The target is DsbC, a disulfide bond corrector protein from Bacteroidota; the chain used here may be just one domain of it. The site is made mostly of loops, flanked by strands, and the starting binder meets it with a sheet and a helix.

Target sequence: MKSIVLLSMLCSLIWSSVDAQILKPVKWSYAAKKTSATEATIFIKATMEKGWHIYSLDTPEGGPVGTSITFTPDRSYQLTGSVQQPKPASKLEKQFGVEVKYFENTVIFQQKIKLQETQASAKGEISFMVCSDQQCLPPSMIAFNVDIK

Starting binder, a 94-residue miniprotein: QFSIVRVRVKKKKKGHFFVPMEVDGRYLWIYVFYNLQEKEWRAMAWIVPNPEQMKSYAAPYDDDDDDGDDVEIGIKIKVDDDGVKAKVYKKEVN

All structures and binding effects here are computed estimates, and it would take experiments to confirm them. Mutations are always in the binder. Each mutant is built on and compared with the best design so far, which I call the template.

## Y31N + Q37L

Binder Y31, on strand 3, hydrogen bonds to the backbone of target G63 and lies against V65, F96 and M129. Loop residue Q37 grazes target L92, G97 and V98. With Y31N + Q37L, predicted binding comes out far weaker. No reliable bound structure emerges. Asparagine is probably too short and polar to replace the ring, though Q37L could contribute.

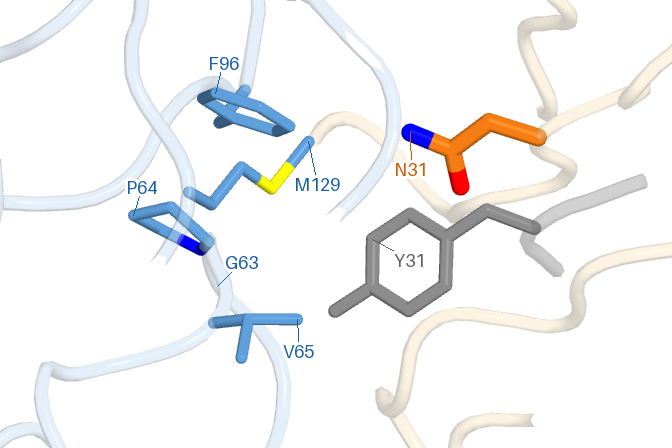
Y31N beside target G63, V65, F96 and M129, with the old side chain gray, the new one orange and target residues blue, as in all the close-ups. These views use one predicted model apiece and draw its polar contacts as dashes; a bond that most other predictions lack is treated as absent in the text.

## K14P + Y57F

Loop residue K14 brushes target E61. Y57, on the helix, covers target S127, P139, S140 and M141, hydrogen bonding to the backbone of the last two. As far as predicted binding goes, the pair is neutral, so the template stays. P14 makes no lasting contact, while F57 loses M141 and the hydrogen bonds but keeps the rest. The hydroxyl looks dispensable.

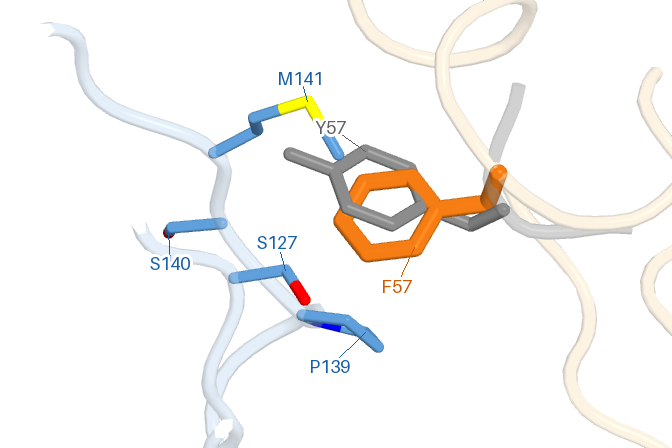
Y57F with target S127, P139, S140 and M141.

## Y31M + Q37E

Y31 spans target G63, V65, F96 and M129, while Q37 skims L92, G97 and V98. Relative to the template, Y31M + Q37E makes the modelled interaction stronger, and both mutations carry forward. M31 keeps target F96 and M129, and binder H16 takes over the G63 hydrogen bond and V65 contact. E37 forms a backbone-to-backbone hydrogen bond with target G97. Flexible, nonpolar methionine may let its neighbors settle, but either mutation could be responsible.

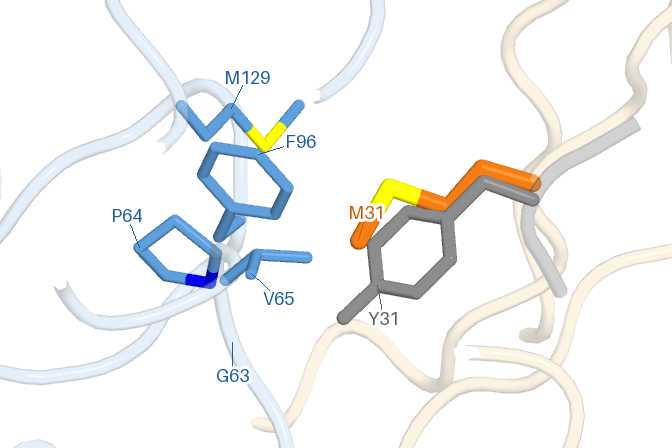
Y31M among target G63, V65, F96 and M129.

## M31V + Y34F

M31 rests against target F96 and M129, and Y34, on the same strand, only grazes G62 and F96. This mutant is predicted to lose much of its affinity. Its placement on the target is uncertain. Valine is nonpolar but short and branched, so I suspect it cannot reach where methionine and tyrosine do; Y34F is not tested separately.

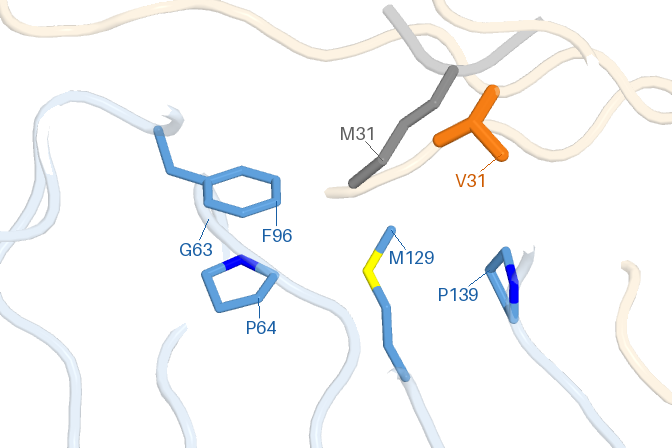
M31V with target P64, F96 and M129.

## K14E + F33K

K14 lies at the fringe of target E61 and G62, and F33, on strand 3, sits against F96. K14E + F33K leaves the binder's predicted hold far looser. The model finds no convincing complex. Lysine likely puts a charge where an aromatic ring belongs, and E14 may also repel target E61.

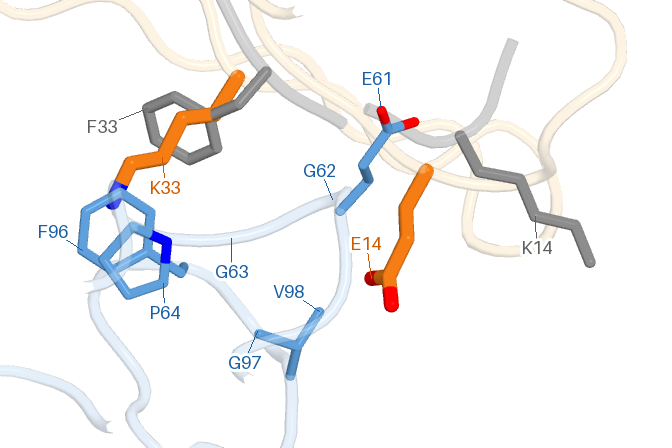
F33K and K14E laid onto the earlier design's pose, near target E61 and F96.

## H16Q + F18Y

H16, in a loop, hydrogen bonds to the target G63 backbone and touches V65. F18, on strand 2, bridges target V65 and P139. Computed against the template, the outcome is strongly negative. Q16 keeps the hydrogen bond, Y18 keeps P139 and binder E37 gains target L92, but both mutated residues lose V65. Uncovering that nonpolar side chain may be the cost.

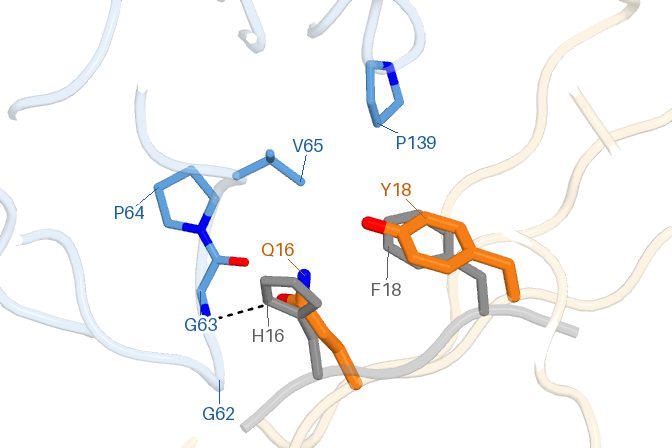
H16Q and F18Y around target G63, V65 and P139.

## N35Q + W46F

N35, on strand 3, touches target F96. W46, on strand 4, lies across target M129, C136, L137, P138 and P139 and hydrogen bonds to the C136 backbone. With these mutations, predicted binding comes out far weaker. No dependable pose remains. Phenylalanine has less surface and lacks the indole NH, a plausible cause, although the longer Q35 may matter too.

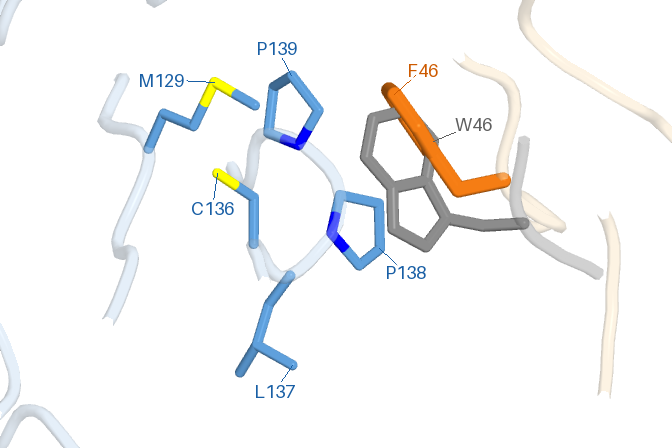
W46F laid onto the earlier design's pose, with target M129 and C136 through P139.

## G15R + F18M + W29V

Loop residue G15 sits loosely by target E61 and G62, F18 contacts V65 and P139, and W29, on strand 3, skims P138 and P139. For predicted binding, the combination is detrimental. R15 reaches target G62, M18 keeps only P139, and V29 has no steady partner. Binder Y57 gains a hydrogen bond to the target P139 backbone, but E37 lets go of G97. Smaller side chains at 18 and 29 may cover the site less well.

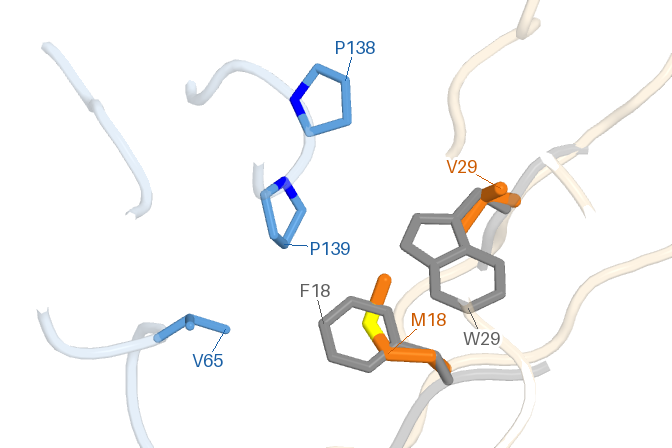
F18M and W29V near target V65, P138 and P139.

## H16Y + L36E

H16 holds target G63 and V65. Loop residue L36 pairs its backbone with target G97 and touches V98. Relative to the template, this mutant makes the modelled interaction weaker. Y16 and E36 keep V65 and V98 but lose their hydrogen bonds, which probably outweighs a new one from binder Y57 to target M141. Binder F18 also slips off V65.

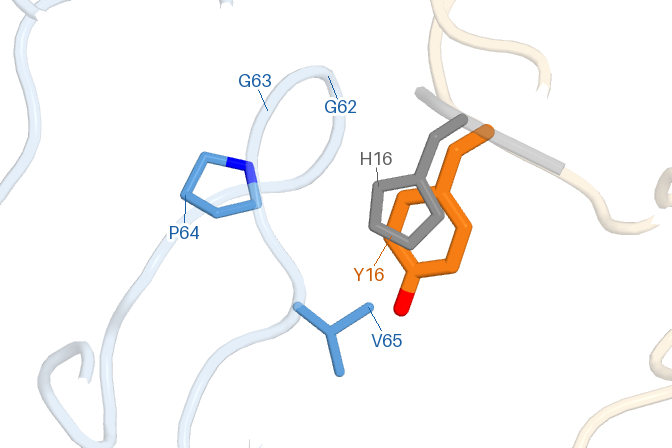
H16Y beside target G62 through V65.

## G15D + W46E

G15 is close to target E61 and G62, and W46 covers M129 and C136 through P139. This mutant is expected to lose a great deal of affinity. The binder shifts, and its E37 loses target G97. E46 still hydrogen bonds to target C136 but trades the broad nonpolar contact for Q135, while D15 lands next to the like-charged E61. Both acids look poorly suited to their surroundings.

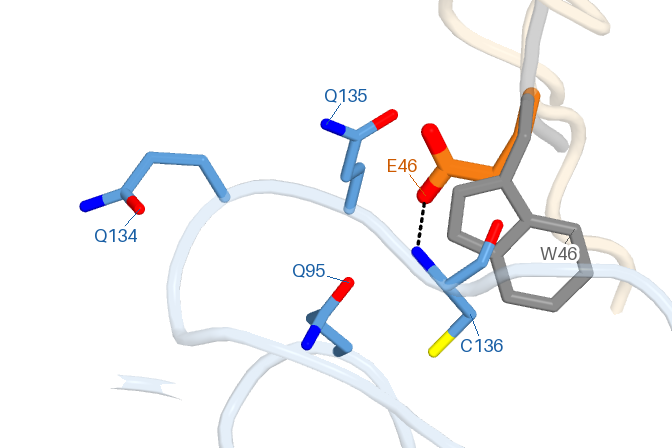
W46E with the old binder laid onto the new pose, near target Q135 and C136.

## H16Q + E37L + Y57I

H16 contacts target G63 and V65, E37 pairs with G97, and Y57 in this template leans only on P139. The three mutations leave the predicted hold about as it was, and none is kept. Q16 retains G63 and swaps V65 for G62, L37 retains G97 and adds L92, and I57 spreads over P139, S140 and M141. Gains and losses may cancel. Since H16Q is tolerated here, F18Y becomes the likelier culprit in their earlier pairing.

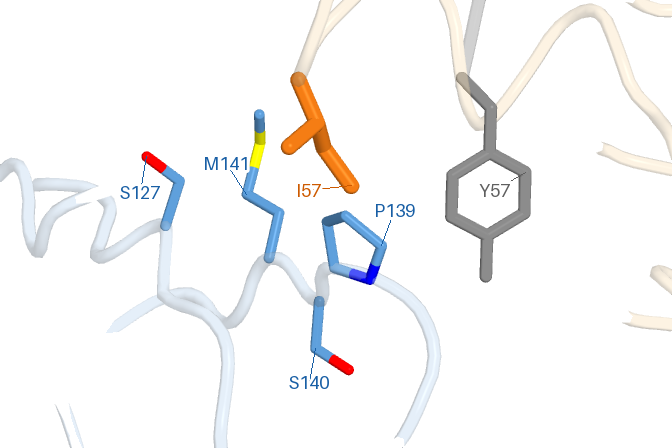
Y57I with the old binder laid onto the new pose, beside target P139, S140 and M141.

## G15K + Y57I

G15 has no side chain to offer nearby target E61, and Y57 touches P139. Computed against the template, the outcome is positive, and this becomes the new template. K15 forms a salt bridge with target E61, and I57 again covers P139, S140 and M141. The charge pair is an attractive explanation, given that I57 also appears in a neutral mutant, but neither mutation is tested alone.

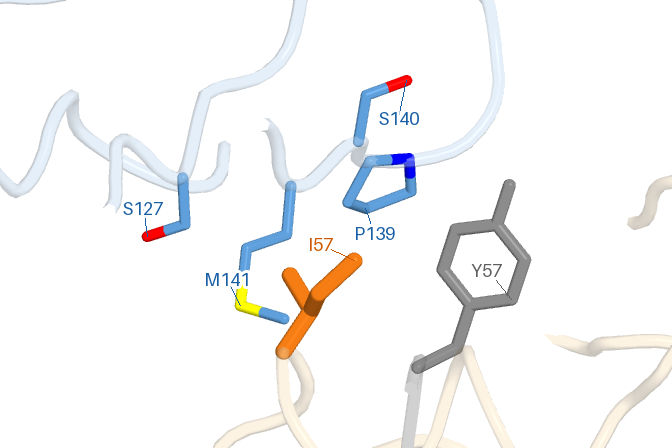
Y57I with the old binder laid onto the new pose, against target P139, S140 and M141.

## H16Y + Y34L + E37H

H16 engages target G63 and V65, Y34 grazes G62, F96 and V98, and E37 pairs with G97. With all three changed, predicted binding comes out far weaker. Y16 moves to target E61, L34 only brushes G62, and H37 loses the backbone bond. Binder K15 also loses its salt bridge, L36 its bond to target G97, and F33 its Q95 contact. Both binder loops seem to be dislodged.

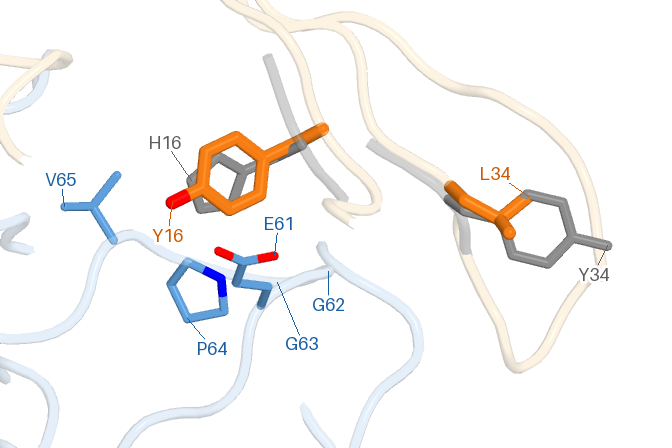
H16Y and Y34L by target E61 through V65.

## M31V + F33Y + M54Q

M31 now contacts target P64, F96 and M129, F33 meets Q95 and F96, and helix residue M54 skims P138 and P139. For predicted binding, this set is highly detrimental. The complex cannot be modelled with confidence. M31V is shared with an earlier mutant that does the same, strengthening the suspicion that valine is too short, though the added polarity at 33 and 54 may contribute.

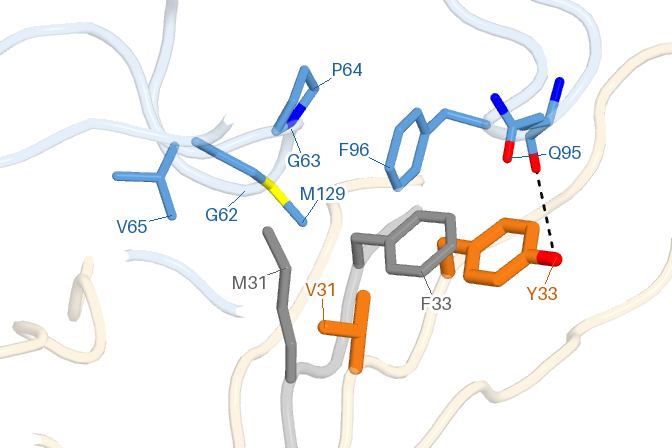
F33Y and M31V with target P64, Q95, F96 and M129.

## Y34W + S56R + D63E

Y34 lightly touches target G62, F96 and V98, helix residue S56 brushes M141, and the binder's loop residue D63 has no steady contact. Relative to the template, these make the modelled interaction stronger, and all three carry forward. R56 forms a salt bridge with target E125 and lies against M141. W34 stays peripheral and E63 unengaged, so the long, positive arginine is the likeliest source, though it is not isolated.

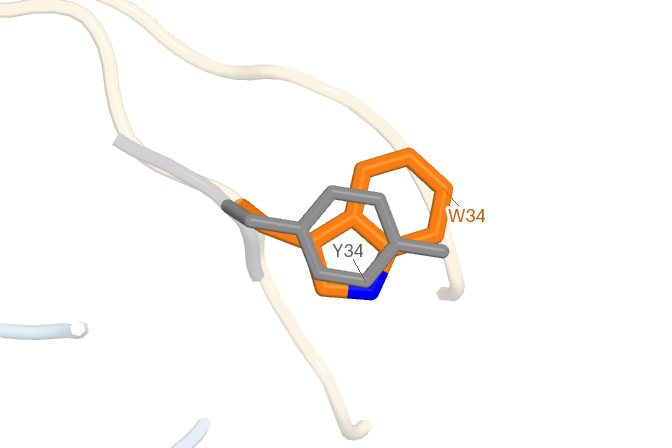
Y34W, with no target residue close enough to be drawn.

## W29L + Y89K

Neither W29 nor loop residue Y89 keeps steady contact with the target in this template. The mutant is predicted to lose affinity. L29 grazes target P139 and K89 stays clear. Binder F18 regains target V65, but H16 loses its backbone pairing with E61 and M31 loses P64. Direct contacts do not explain this; the effect may run through the binder's fold.

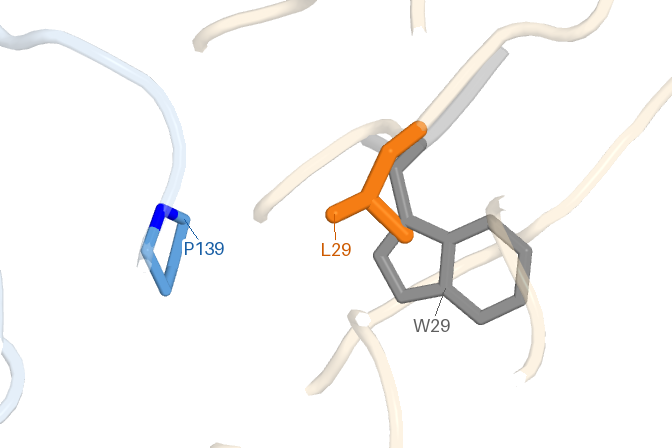
W29L near target P139.

## H16T + P60K + Y89K

H16 hydrogen bonds to the backbone of target E61 and G63 and rests against E61 and V65, while P60 and Y89 have no lasting target contact. These mutations leave the predicted hold looser. T16 bonds to target G62 and G63 but gives up E61 and V65. Binder K60 gains hydrogen bonds to target S68 and S127, and Q53 to M141, apparently without compensating. Threonine may be too small, though Y89K, now in a second weaker mutant, is also a suspect.

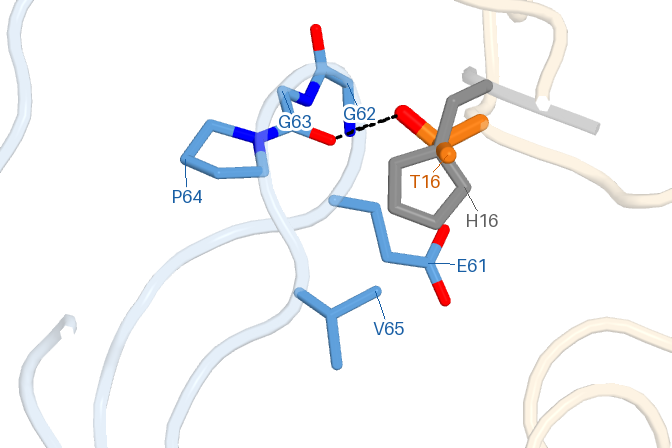
H16T alongside target E61 through V65.

## L36I + M44K

L36 pairs its backbone with target G97, and M44, on strand 4, sits against F96 and C136. Computed against the template, the outcome is strongly negative. I36 touches V98 but loses the pairing, and K44 leaves C136 to hydrogen bond with Q95, still touching F96. Binder H16 loses its backbone pairing with target E61, and M31 loses P64. A charge in this nonpolar cluster is probably costly, and branching at 36 may distort the loop.

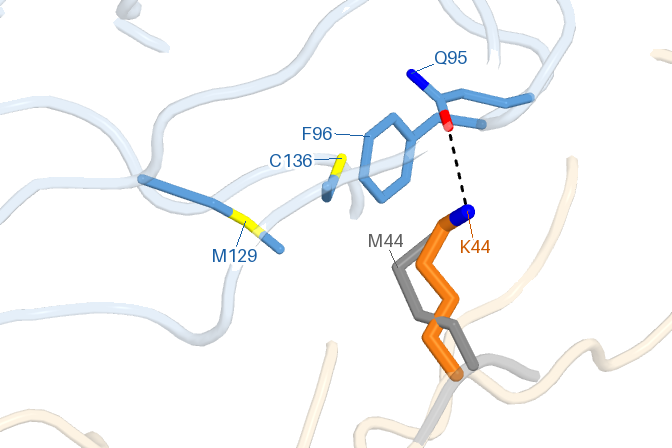
M44K among target Q95, F96, M129 and C136.

## What the target wants

The best design overall is the starting binder with G15K + Y31M + Y34W + Q37E + S56R + Y57I + D63E. It is predicted to bind far better than the start, with a confidently modelled interface.

Final sequence: QFSIVRVRVKKKKKKHFFVPMEVDGRYLWIMVFWNLEEKEWRAMAWIVPNPEQMKRIAAPYDEDDDDGDDVEIGIKIKVDDDGVKAKVYKKEVN

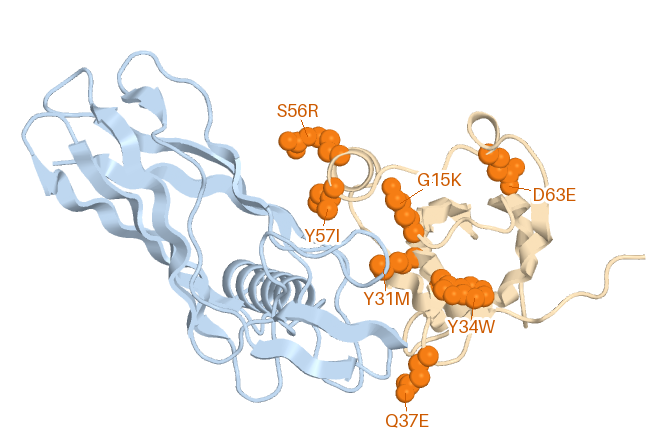
The whole final complex, target pale blue and binder pale orange, with side chains that differ from the start as orange spheres.

The predictions favor a nonpolar center. Binder M31, F33 and M44, joined by the polar N35, gather around target F96. W46 covers target M129 and C136 through P139 and donates a hydrogen bond to the C136 backbone. F18 and I57 close in on target P139; position 57 also accepts an aromatic ring.

Around that center, they favor hydrogen bonds to exposed target backbone: H16 to E61 and G63, and the main chain of binder residues 36 and 37 to G97. At the edges, they favor long positive side chains, with K15 facing target E61 and R56 facing E125.

They argue against short side chains at 31, charges at 33, 44 or 46, a smaller ring at 46, tyrosine at 16 and acids near target E61. Since every mutant combines mutations, these single-position preferences remain inferences.